The target was a bacterial VapC family toxin from a type II toxin-antitoxin system. Its binding site was a largely helical surface, with aromatic and aliphatic side chains bordered by charged ones.

Target sequence: MMLFDTCALLWVTLDPDSLTEEERNIALSDFEAGEAAVSSISFWEVGAKIKKNRIDIGMPLEEYIHKIHLFGGFEIIPVDEMIWMENIRLNWDHRDPADRTIVATAGLRGIPILTKDMTIRAYYPNQGWL

Starting design, a 90-residue minibinder: SMKKRRARALLMLFYYNPRTLRSKYAEDDLKELIEIMKELGYKKEAKQLEKVLEKVEAGDVDTAIELLEAILDDLKEVIIDVVKKIKAEQ

In silico complex, binder last:
Amino acid sequence: MMLFDTCALLWVTLDPDSLTEEERNIALSDFEAGEAAVSSISFWEVGAKIKKNRIDIGMPLEEYIHKIHLFGGFEIIPVDEMIWMENIRLNWDHRDPADRTIVATAGLRGIPILTKDMTIRAYYPNQGWL
Amino acid sequence: SMKKRRARALLMLFYYNPRTLRSKYAEDDLKELIEIMKELGYKKEAKQLEKVLEKVEAGDVDTAIELLEAILDDLKEVIIDVVKKIKAEQ
């Protein structure tokens, strides 16, 4: 099981050319196995980026979330009070709430993060991409 | 079971965004999806996708996208059926 960060989710679902063949095969293999996970905070992050005109996903956010549910290949992990407490407790001076939530979620589950973000990779070495 | 999960993944790529037909992965993915759909018994939908593939192979990706968009409801029904069958195997 691997936790997809927000960019990894967007690349595999909407923009596959941003991935090498190897990166794409790794991401799809987890989805095929039913081993792909995403934090619900990633949907907030997508919505915030759309609102700030930083991305265009070509559909309403509600439709995108519905499509994620339709396929049954992603586990959507809600952000509960245990994840918020772990977020606060991280000995990490990176202040991005979404990145901290993703790391906290992966840490509590003991699973790799699928990410290219060098700030996350430097702090959380258990990674899905080499 | 492996073929159903592979079909689900490939259907996801085209159903999320038909414009993925522009990607460097599209032709091979579409060929594989068509073969799996024939094997799983989705012959009508496989034929529809063969017409999409013909346009991709001809370099007429804009027409390919239009054809794919016209069959999204049929593909949605295939996705629902495939997901149900995967769950029944668990």
């Amino acid at each position: 099981m691997m936790l997809f960060d927000t960019c990894a989710l967007l690349w595999v679902t909407l923009d596959p050319d941003s991935l090498t063949e190897e990166e794409r095969n790794i991401a799809l293999s987890d989805f095929e196995a039913g081993e792909a996970a995403v934090s619900s905070i990633s949907f907030w992050e997508v919505g915030a980026k759309i609102k700030k005109n930083r991305i265009d996903i070509g559909m309403p956010l509600e439709e995108y979330i519905h499509k994620i549910h339709l396929f049954g290949g992603f586990e959507i992990i809600p952000v509960d009070e245990m994840i918020w407490m772990e977020n606060i407790r991280l000995n990490w001076d990176h202040r991005d709430p979404a990145d901290r939530t993703i790391v906290a979620t992966a840490g509590l589950r003991g699973i790799p993060i699928l990410t290219k973000d060098m700030t996350i990779r430097a702090y959380y070495p258990n990674q899905g991409w080499l | 079971s492996m073929k159903k999960r592979r079909a689900r993944a490939l259907l996801m790529l085209f159903y999320y965004n038909p414009r993925t037909l522009r990607s460097k992965y599209a032709e091979d993915d579409l060929k594989e999806l068509i073969e799996i759909m024939k094997e799983l018994g989705y012959k009508k939908e496989a034929k529809q996708l063969e017409k999409v593939l013909e346009k991709v192979e001809a370099g007429d990706v804009d027409t390919a996208i239009e054809l794919l968009e016209a069959i999204l409801d049929d593909l949605k029904e295939v996705i629902i059926d495939v997901v149900k069958k995967i769950k029944a195997e668990q």

All structures and outcomes described here were computed, and none was verified by measurement.

In the starting complex, the binder's first helix laid Met12, Tyr15 and Tyr16 against the region around target Phe71, while binder Arg5 and Arg6 met target Glu32. From the third helix, Tyr25 and Asp29 reached target Arg24, and from the fifth, Ile79 and Val83 rested on target Phe71. Each trial made one or more swaps in the parent, the best design up to that point, and was compared with it.

## Trial 1: L11F+S23D

With L11F+S23D on the binder, predicted affinity fell far below the parent's. Binder Leu11, in the first helix, had only grazed target Phe71, and loop residue Ser23 had lain at the edge of target Pro16 and Asp17. The variant could not be placed reliably. A carboxylate near Asp17 may have been repelled, or the larger ring at position 11 may have fitted poorly.

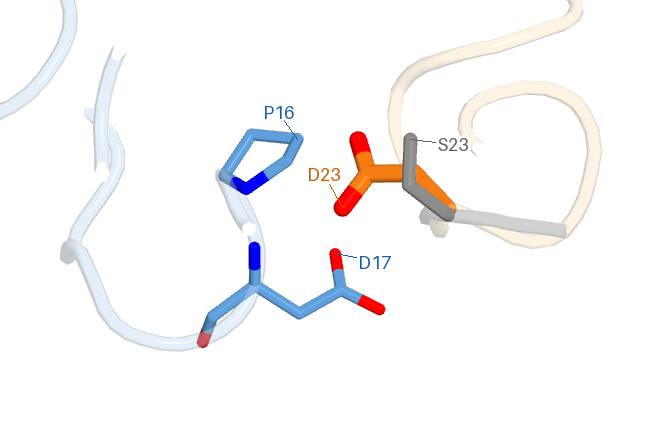
S23D laid onto the parent's pose near target Pro16 and Asp17, with the old side chain gray, the new one orange and target residues blue. In every panel, a dashed line is a polar contact in that particular model; the text follows the consensus of the predictions, so the two can differ.

## Trial 2: L13I

In a word, the prediction for L13I was better, and by a wide margin. This first-helix position rested against target Leu28 before and after the swap, while binder Arg8 gained a hydrogen bond to the backbone of target Phe71. Isoleucine is similarly hydrophobic but branches closer to the backbone, which may have seated the helix more favorably. The swap was carried forward.

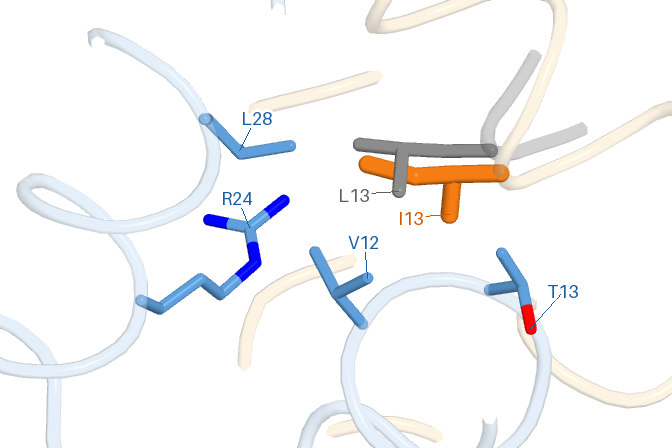
L13I with target Val12, Thr13, Arg24 and Leu28.

## Trial 3: M2R+Y16I

In mutant M2R+Y16I, predicted target binding was greatly diminished. Binder Met2 had made no lasting contact, whereas Tyr16 had lain among target Thr13, Leu14, Tyr64, Lys67, Ile68 and Phe71 and hydrogen-bonded to the backbone of Lys67 and Ile68. No dependable pose emerged. Loss of the ring and hydroxyl may have mattered in this parent, but could not be separated from the added charge at position 2.

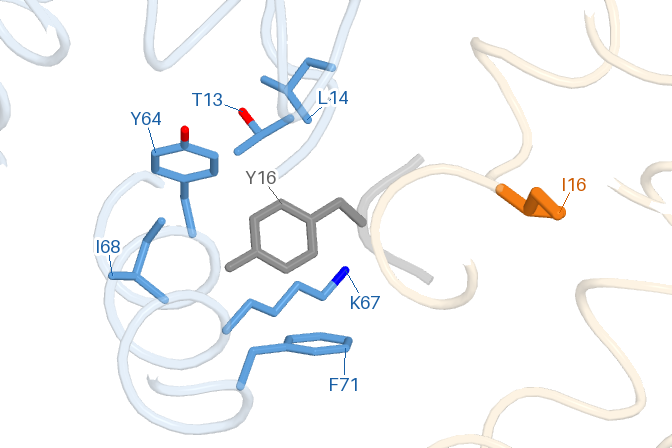
Y16I laid onto the parent's pose among target Thr13, Leu14, Tyr64, Lys67, Ile68 and Phe71.

## Trial 4: T20W

The model indicated that T20W greatly weakened the interface. Tryptophan, in the binder's second helix, kept the contact that threonine had made with target Pro16, but binder Arg8 lost its hydrogen bond to the backbone of target Phe71. That distant loss suggested that the bulky indole shifted how the binder sat.

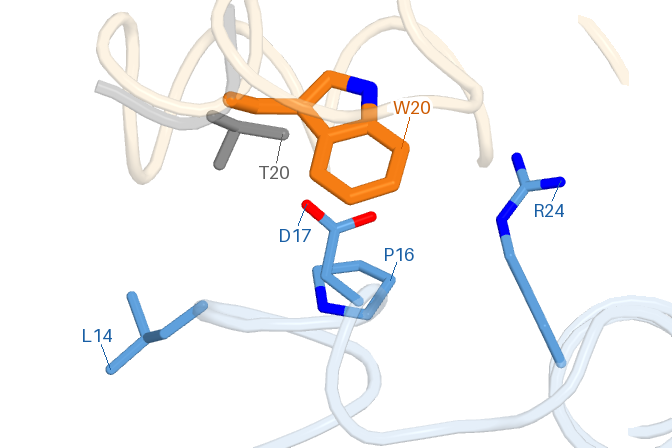
T20W with target Leu14, Pro16, Asp17 and Arg24.

## Trial 5: I13L+I80V

I13L+I80V was predicted to render the binder far less sticky toward the target. Binder Ile13 had leaned on target Leu28, and Ile80, in the fifth helix, had only brushed target Leu70. The variant's placement was uncertain. Because I13L undid the favorable swap of trial 2, it was the likelier cause, although I80V may have contributed.

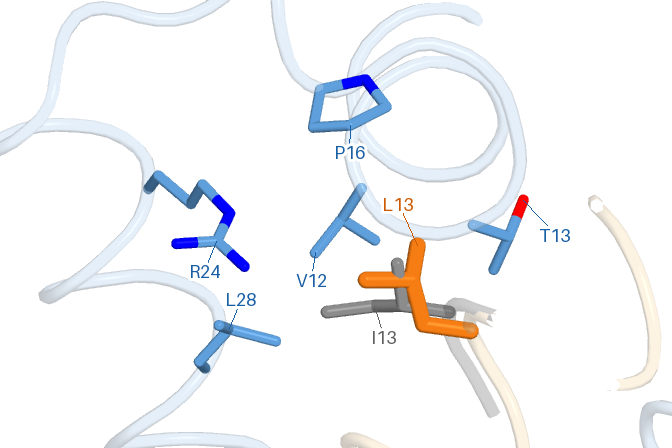
I13L laid onto the parent's pose near target Val12, Thr13 and Leu28.

## Trial 6: K76E

K76E yielded a binder expected to grip the target about as firmly as the parent did. Lysine and glutamate alike made only marginal contact with target Leu70 from the fifth helix. Neither had a charged partner on the target, which probably explained why reversing the charge mattered so little. The parent was retained.

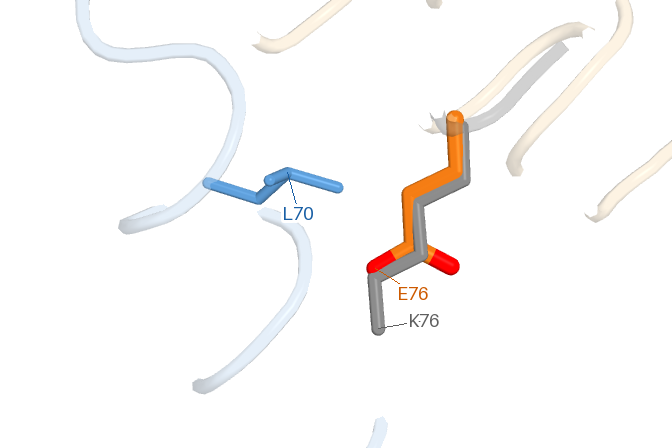
K76E beside target Leu70.

## Trial 7: R6N+S23H

Variant R6N+S23H had much lower computed affinity than the parent. Binder Arg6 had formed a salt bridge with target Glu32, and in this parent Ser23 hydrogen-bonded to target Asp17. The new contacts could not be established. Asparagine lacks arginine's charge and reach, and histidine is much larger than serine, so either swap could have disrupted a polar pairing.

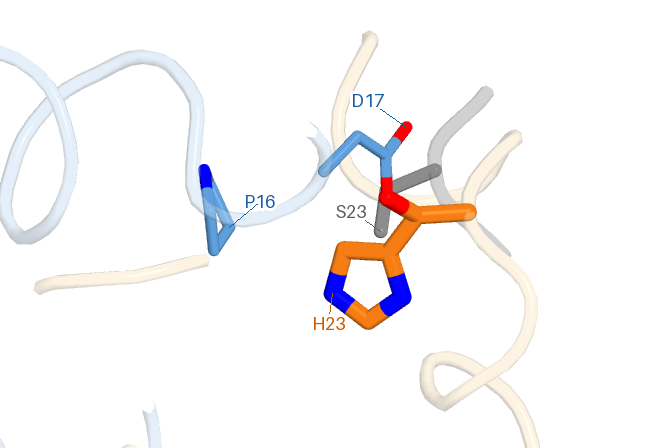
S23H with target Pro16 and Asp17.

## Trial 8: I13S+K24R

Put briefly, I13S+K24R was predicted to be much worse. Binder Ile13 had covered target Leu28, while loop residue Lys24 had touched target Asp17 and hydrogen-bonded to it through its own backbone. The model found no convincing arrangement for the variant. Since arginine could in principle keep a backbone bond, a small polar serine facing Leu28 seemed the more probable liability.

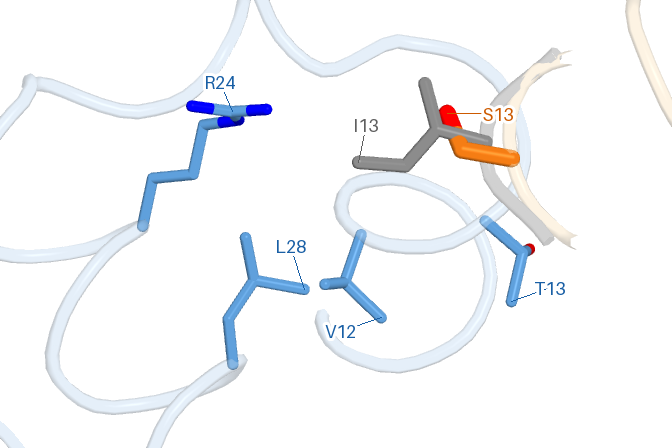
I13S laid onto the parent's pose near target Val12, Thr13, Arg24 and Leu28.

## Trial 9: R8H+S23K

Mutant R8H+S23K showed sharply diminished binding in the model. Binder Arg8 had lain against target Phe71 and bonded to its backbone, and binder Ser23 had bonded to target Asp17. Histidine may have been too short to replace the arginine. Lysine might have complemented the charge of Asp17, but without a reliable pose its effect remained unknown.

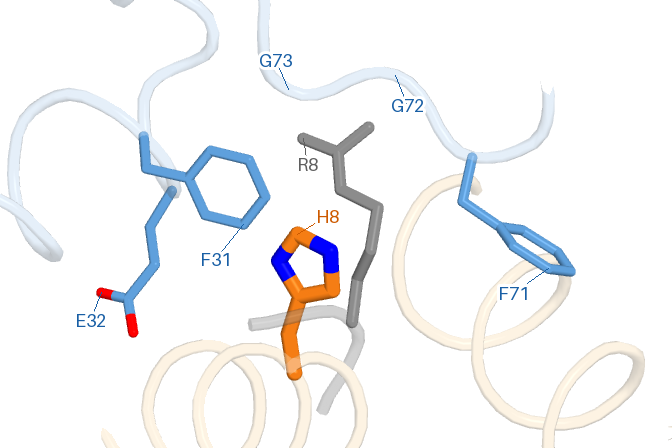
R8H with target Phe31, Glu32, Phe71, Gly72 and Gly73.

## Trial 10: R8K+M12Q

According to the model, R8K+M12Q severely weakened the interface. Binder Arg8 and Met12 had both touched target Phe71, with Met12 also reaching target Phe31, and the variant had no well-defined position. Lysine kept the charge but lacked arginine's flat hydrogen-bonding group, while glutamine put a polar amide where a nonpolar chain had met aromatic rings. Either change could have been costly.

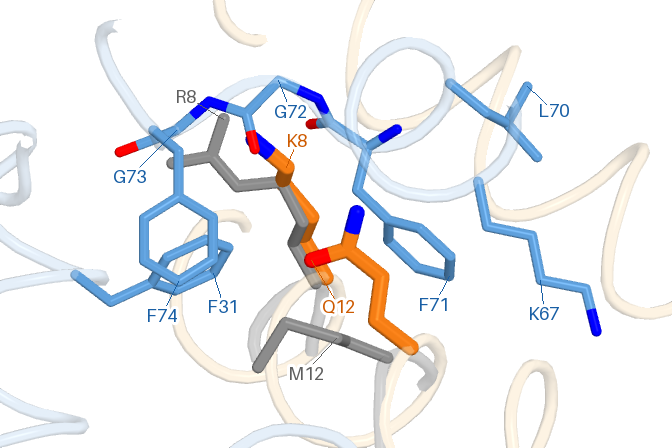
R8K+M12Q laid onto the parent's pose near target Phe31, Phe71 and Phe74.

## Trial 11: R8Q+D29N

R8Q+D29N left the binder much less sticky toward the target, as modelled. The swaps neutralized both binder Arg8, which had bonded to the backbone of target Phe71, and binder Asp29, which had formed a salt bridge with target Arg24. No trustworthy complex was obtained. Every replacement of Arg8 had fared badly, hinting at its importance, but each had come with another swap.

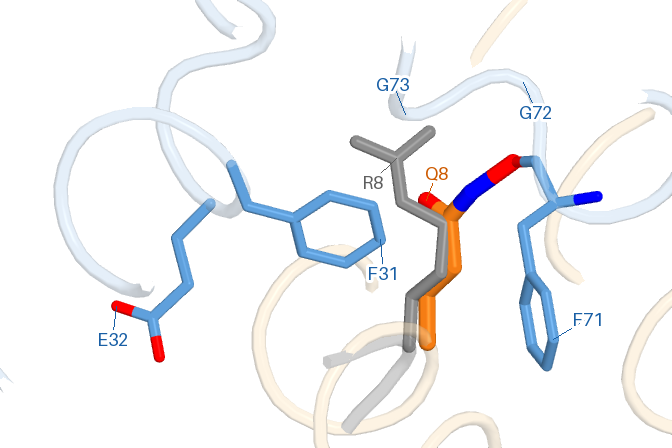
R8Q with target Phe31, Glu32, Phe71, Gly72 and Gly73.

## Trial 12: Y16R

Y16R yielded a binder predicted to grip the target far less firmly than the parent. Binder Tyr16 had occupied a largely nonpolar patch that included target Leu14, Tyr64, Ile68 and Phe71. The variant's pose was unresolved, but the loss belonged to this swap alone. Arginine probably suited the patch poorly, bringing a positive charge among hydrophobic groups and close to target Lys67.

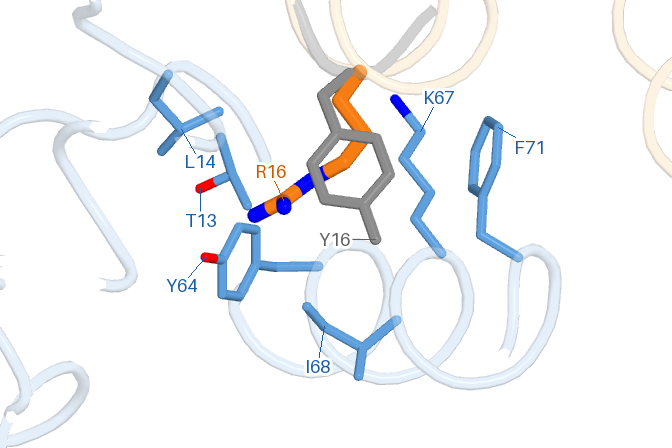
Y16R laid onto the parent's pose among target Leu14, Tyr64, Lys67, Ile68 and Phe71.

## Trial 13: T20N+I79V

With T20N+I79V on the binder, predicted affinity increased relative to the parent. Binder Asn20 stayed against target Pro16 and added a hydrogen bond to the backbone of target Thr13, a residue that binder Met12 now also touched. Val79 preserved isoleucine's contacts with target Leu70 and Phe71. The amide's new bond was a plausible source of the gain, although neither swap was tested alone. Both were carried forward.

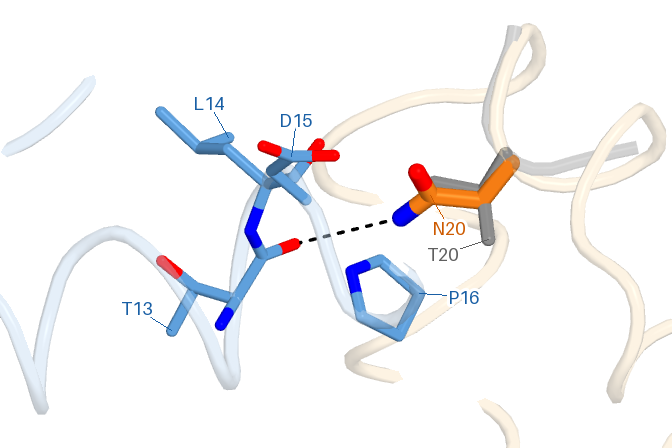
T20N with target Thr13, Leu14, Asp15 and Pro16.

## Trial 14: M12L+N17H

The computed verdict on M12L+N17H was, in short, much worse. Binder Leu12 still met target Phe31 and Phe71 but lacked methionine's contact with Thr13. In the binder's adjoining loop, His17 stayed against target Leu14 without asparagine's hydrogen bond to its backbone. Binder Tyr16 and Lys76 also lost contact with target Leu14 and Leu70, respectively. Both leucine's shorter reach and the missing bond may have loosened the fit.

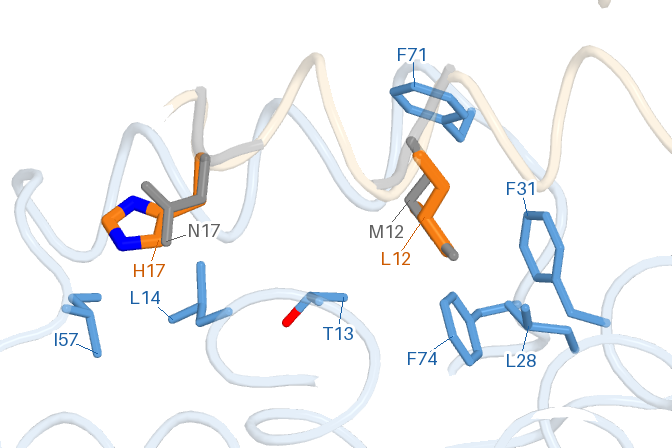
M12L+N17H with target Thr13, Leu14, Phe31 and Phe71.

## Trial 15: R6L+Y15L

For mutant R6L+Y15L, modelled target binding was strongly diminished. Binder Leu6 touched target Glu32 but could not form arginine's salt bridge. Leu15 met target Phe71 and bonded to Lys67 through its own backbone, but gave up tyrosine's packing against Lys67 and Leu70. Binder Arg8 moved from target Phe71 to the backbone of Phe31 and Glu32, and binder Arg5 lost its bond to the Glu32 backbone, suggesting a disturbance along the first helix.

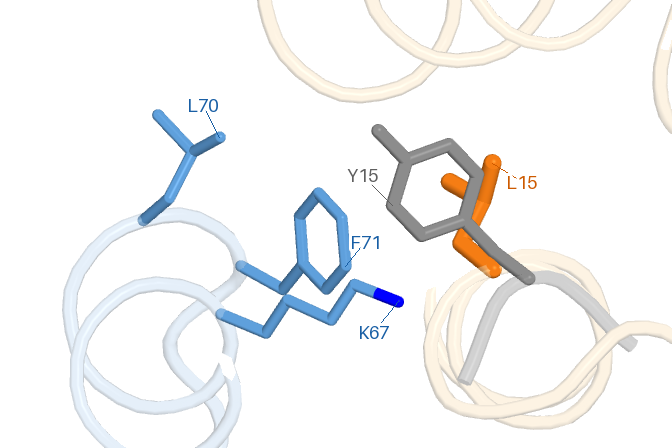
Y15L with target Lys67, Leu70 and Phe71.

## Trial 16: Y16I+I36L

The model indicated that Y16I+I36L strengthened the interface. Binder Ile16 retained target Thr13, Tyr64 and Lys67 as neighbors but gave up Leu14, Ile68 and Phe71. Position 36, in the third helix, had no persistent target contact with either side chain. Binder Met12 newly reached target Phe74, while binder Leu11 and Ile80 eased away from target Phe71 and Leu70, and Ser23 lost its bond to target Asp17.

These contacts did not readily explain the gain. Y16I had fared badly in trial 3, so its effect may have depended on the parent, or the accompanying swaps may have made the difference. Y16I and I36L were both carried forward.

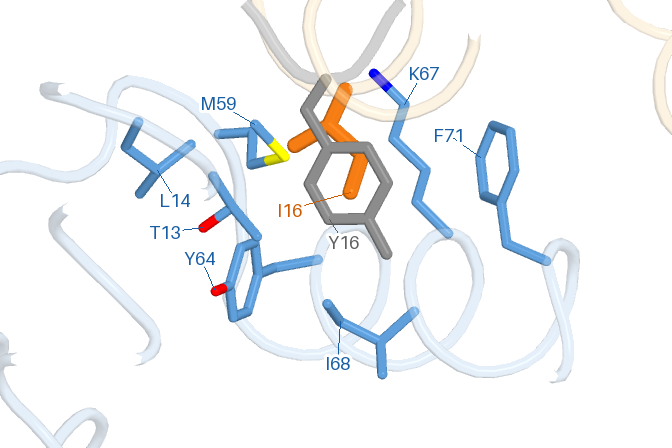
Y16I with target Thr13, Leu14, Met59, Tyr64, Lys67, Ile68 and Phe71.

## Trial 17: L11W+N20Q

L11W+N20Q rendered the binder far less sticky toward the target in the prediction. Binder Leu11 had only skimmed target Phe71, while Asn20 had bonded to the backbone of target Thr13 and rested on Pro16. The variant could not be positioned with confidence. Tryptophan may have crowded the interface, or glutamine's extra methylene may have carried the amide past its partner.

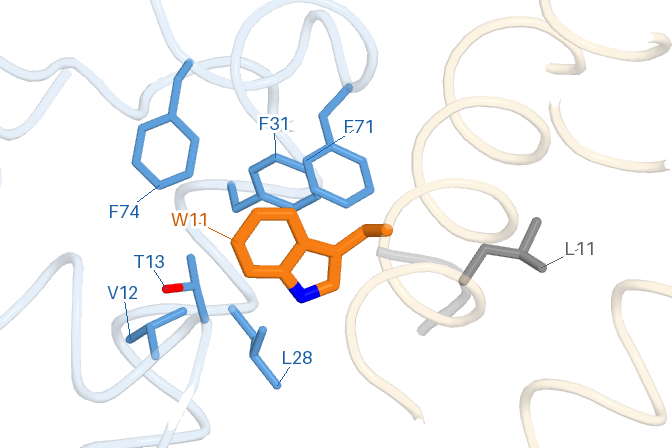
L11W with target Leu28, Phe31, Phe71 and Phe74.

## Trial 18: R6E+Y15W

R6E+Y15W yielded a binder computed to grip the target less firmly than the parent. Binder Glu6 replaced the salt bridge with a negative charge close to target Glu32, whereas Trp15 kept tyrosine's contacts with target Lys67, Leu70 and Phe71 and bonded to Lys67 through its backbone. Binder Arg8 switched its hydrogen bond from the backbone of target Phe71 to that of Phe31, and binder Met12 lost target Phe74. Charge repulsion was the simplest explanation, though tryptophan's share was unknown.

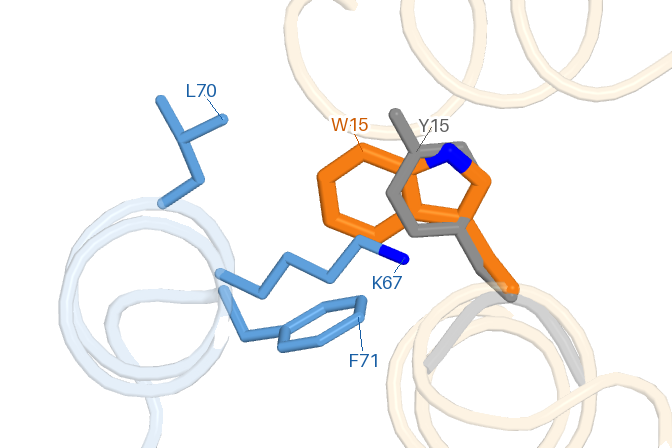
Y15W with target Lys67, Leu70 and Phe71.

## Trial 19: I16Y+N20W

For variant I16Y+N20W, predicted affinity decreased steeply relative to the parent. Binder Tyr16 regained target Ile68 and Phe71 but lost Tyr64. Trp20 lay against target Pro16 and Arg24 and forfeited the hydrogen bond to the Thr13 backbone. Binder Met12 drew away from target Thr13 and Phe74, and binder Lys24 no longer rested on target Asp17. Given trial 4, the bulk at position 20 was the likelier cause.

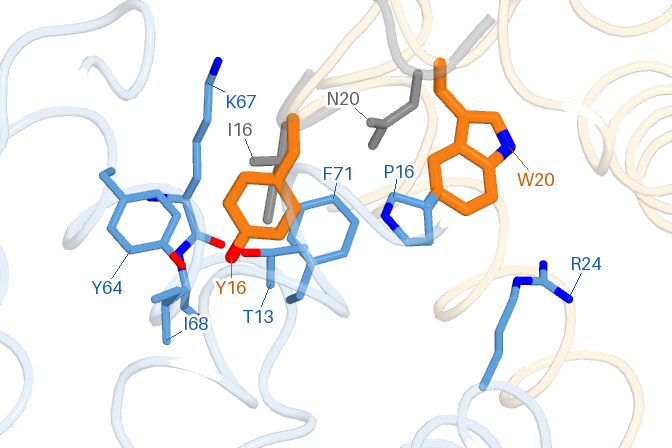
I16Y+N20W with target Thr13, Pro16, Arg24, Tyr64, Lys67, Ile68 and Phe71.

## The final design and its interface

The best design overall came from trial 16 and carried L13I+Y16I+T20N+I36L+I79V. Its predicted binding was far better than that of the starting design, and its interface was modelled with confidence.

Final sequence: SMKKRRARALLMIFYINPRNLRSKYAEDDLKELIELMKELGYKKEAKQLEKVLEKVEAGDVDTAIELLEAILDDLKEVVIDVVKKIKAEQ

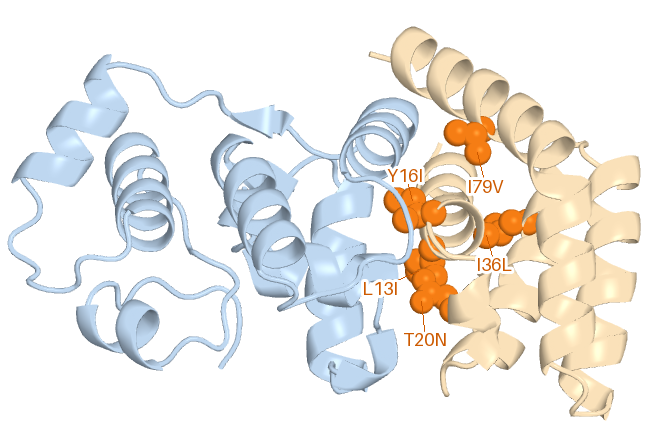
The whole final complex, with the target pale blue, the binder pale orange and the side chains that differ from the start as orange spheres.

The predictions favored a binder whose first helix presented a closely fitted hydrophobic face. This comprised a branched Ile13 against target Leu28, a long, flexible Met12 among target Thr13, Phe31, Phe71 and Phe74, and an aromatic ring at position 15 across target Lys67, Leu70 and Phe71. Position 16 suited an uncharged, largely nonpolar residue, with isoleucine favored only in the later parent alongside Leu36. Binder Val79 and Val83 extended the cover over target Phe71.

Around that face, the favored designs kept complementary polar groups. Binder Arg6 and Asp29 paired with target Glu32 and Arg24, while binder Arg5, Arg8, Asn17 and Asn20 bonded to the target backbone at Glu32, Phe71, Leu14 and Thr13, respectively. Binder Tyr25, which was never varied, bonded to the target backbone from Leu19 to Glu21.

The predictions argued most directly against arginine at binder position 16, tryptophan at 20 and leucine in place of isoleucine at 13. Less certainly, because the swaps came in pairs, they disfavored polar side chains at 12 or 13, large rings at 11, replacement of Arg8, Asn17 or Ser23, and loss of the complementary charges at 6 and 29.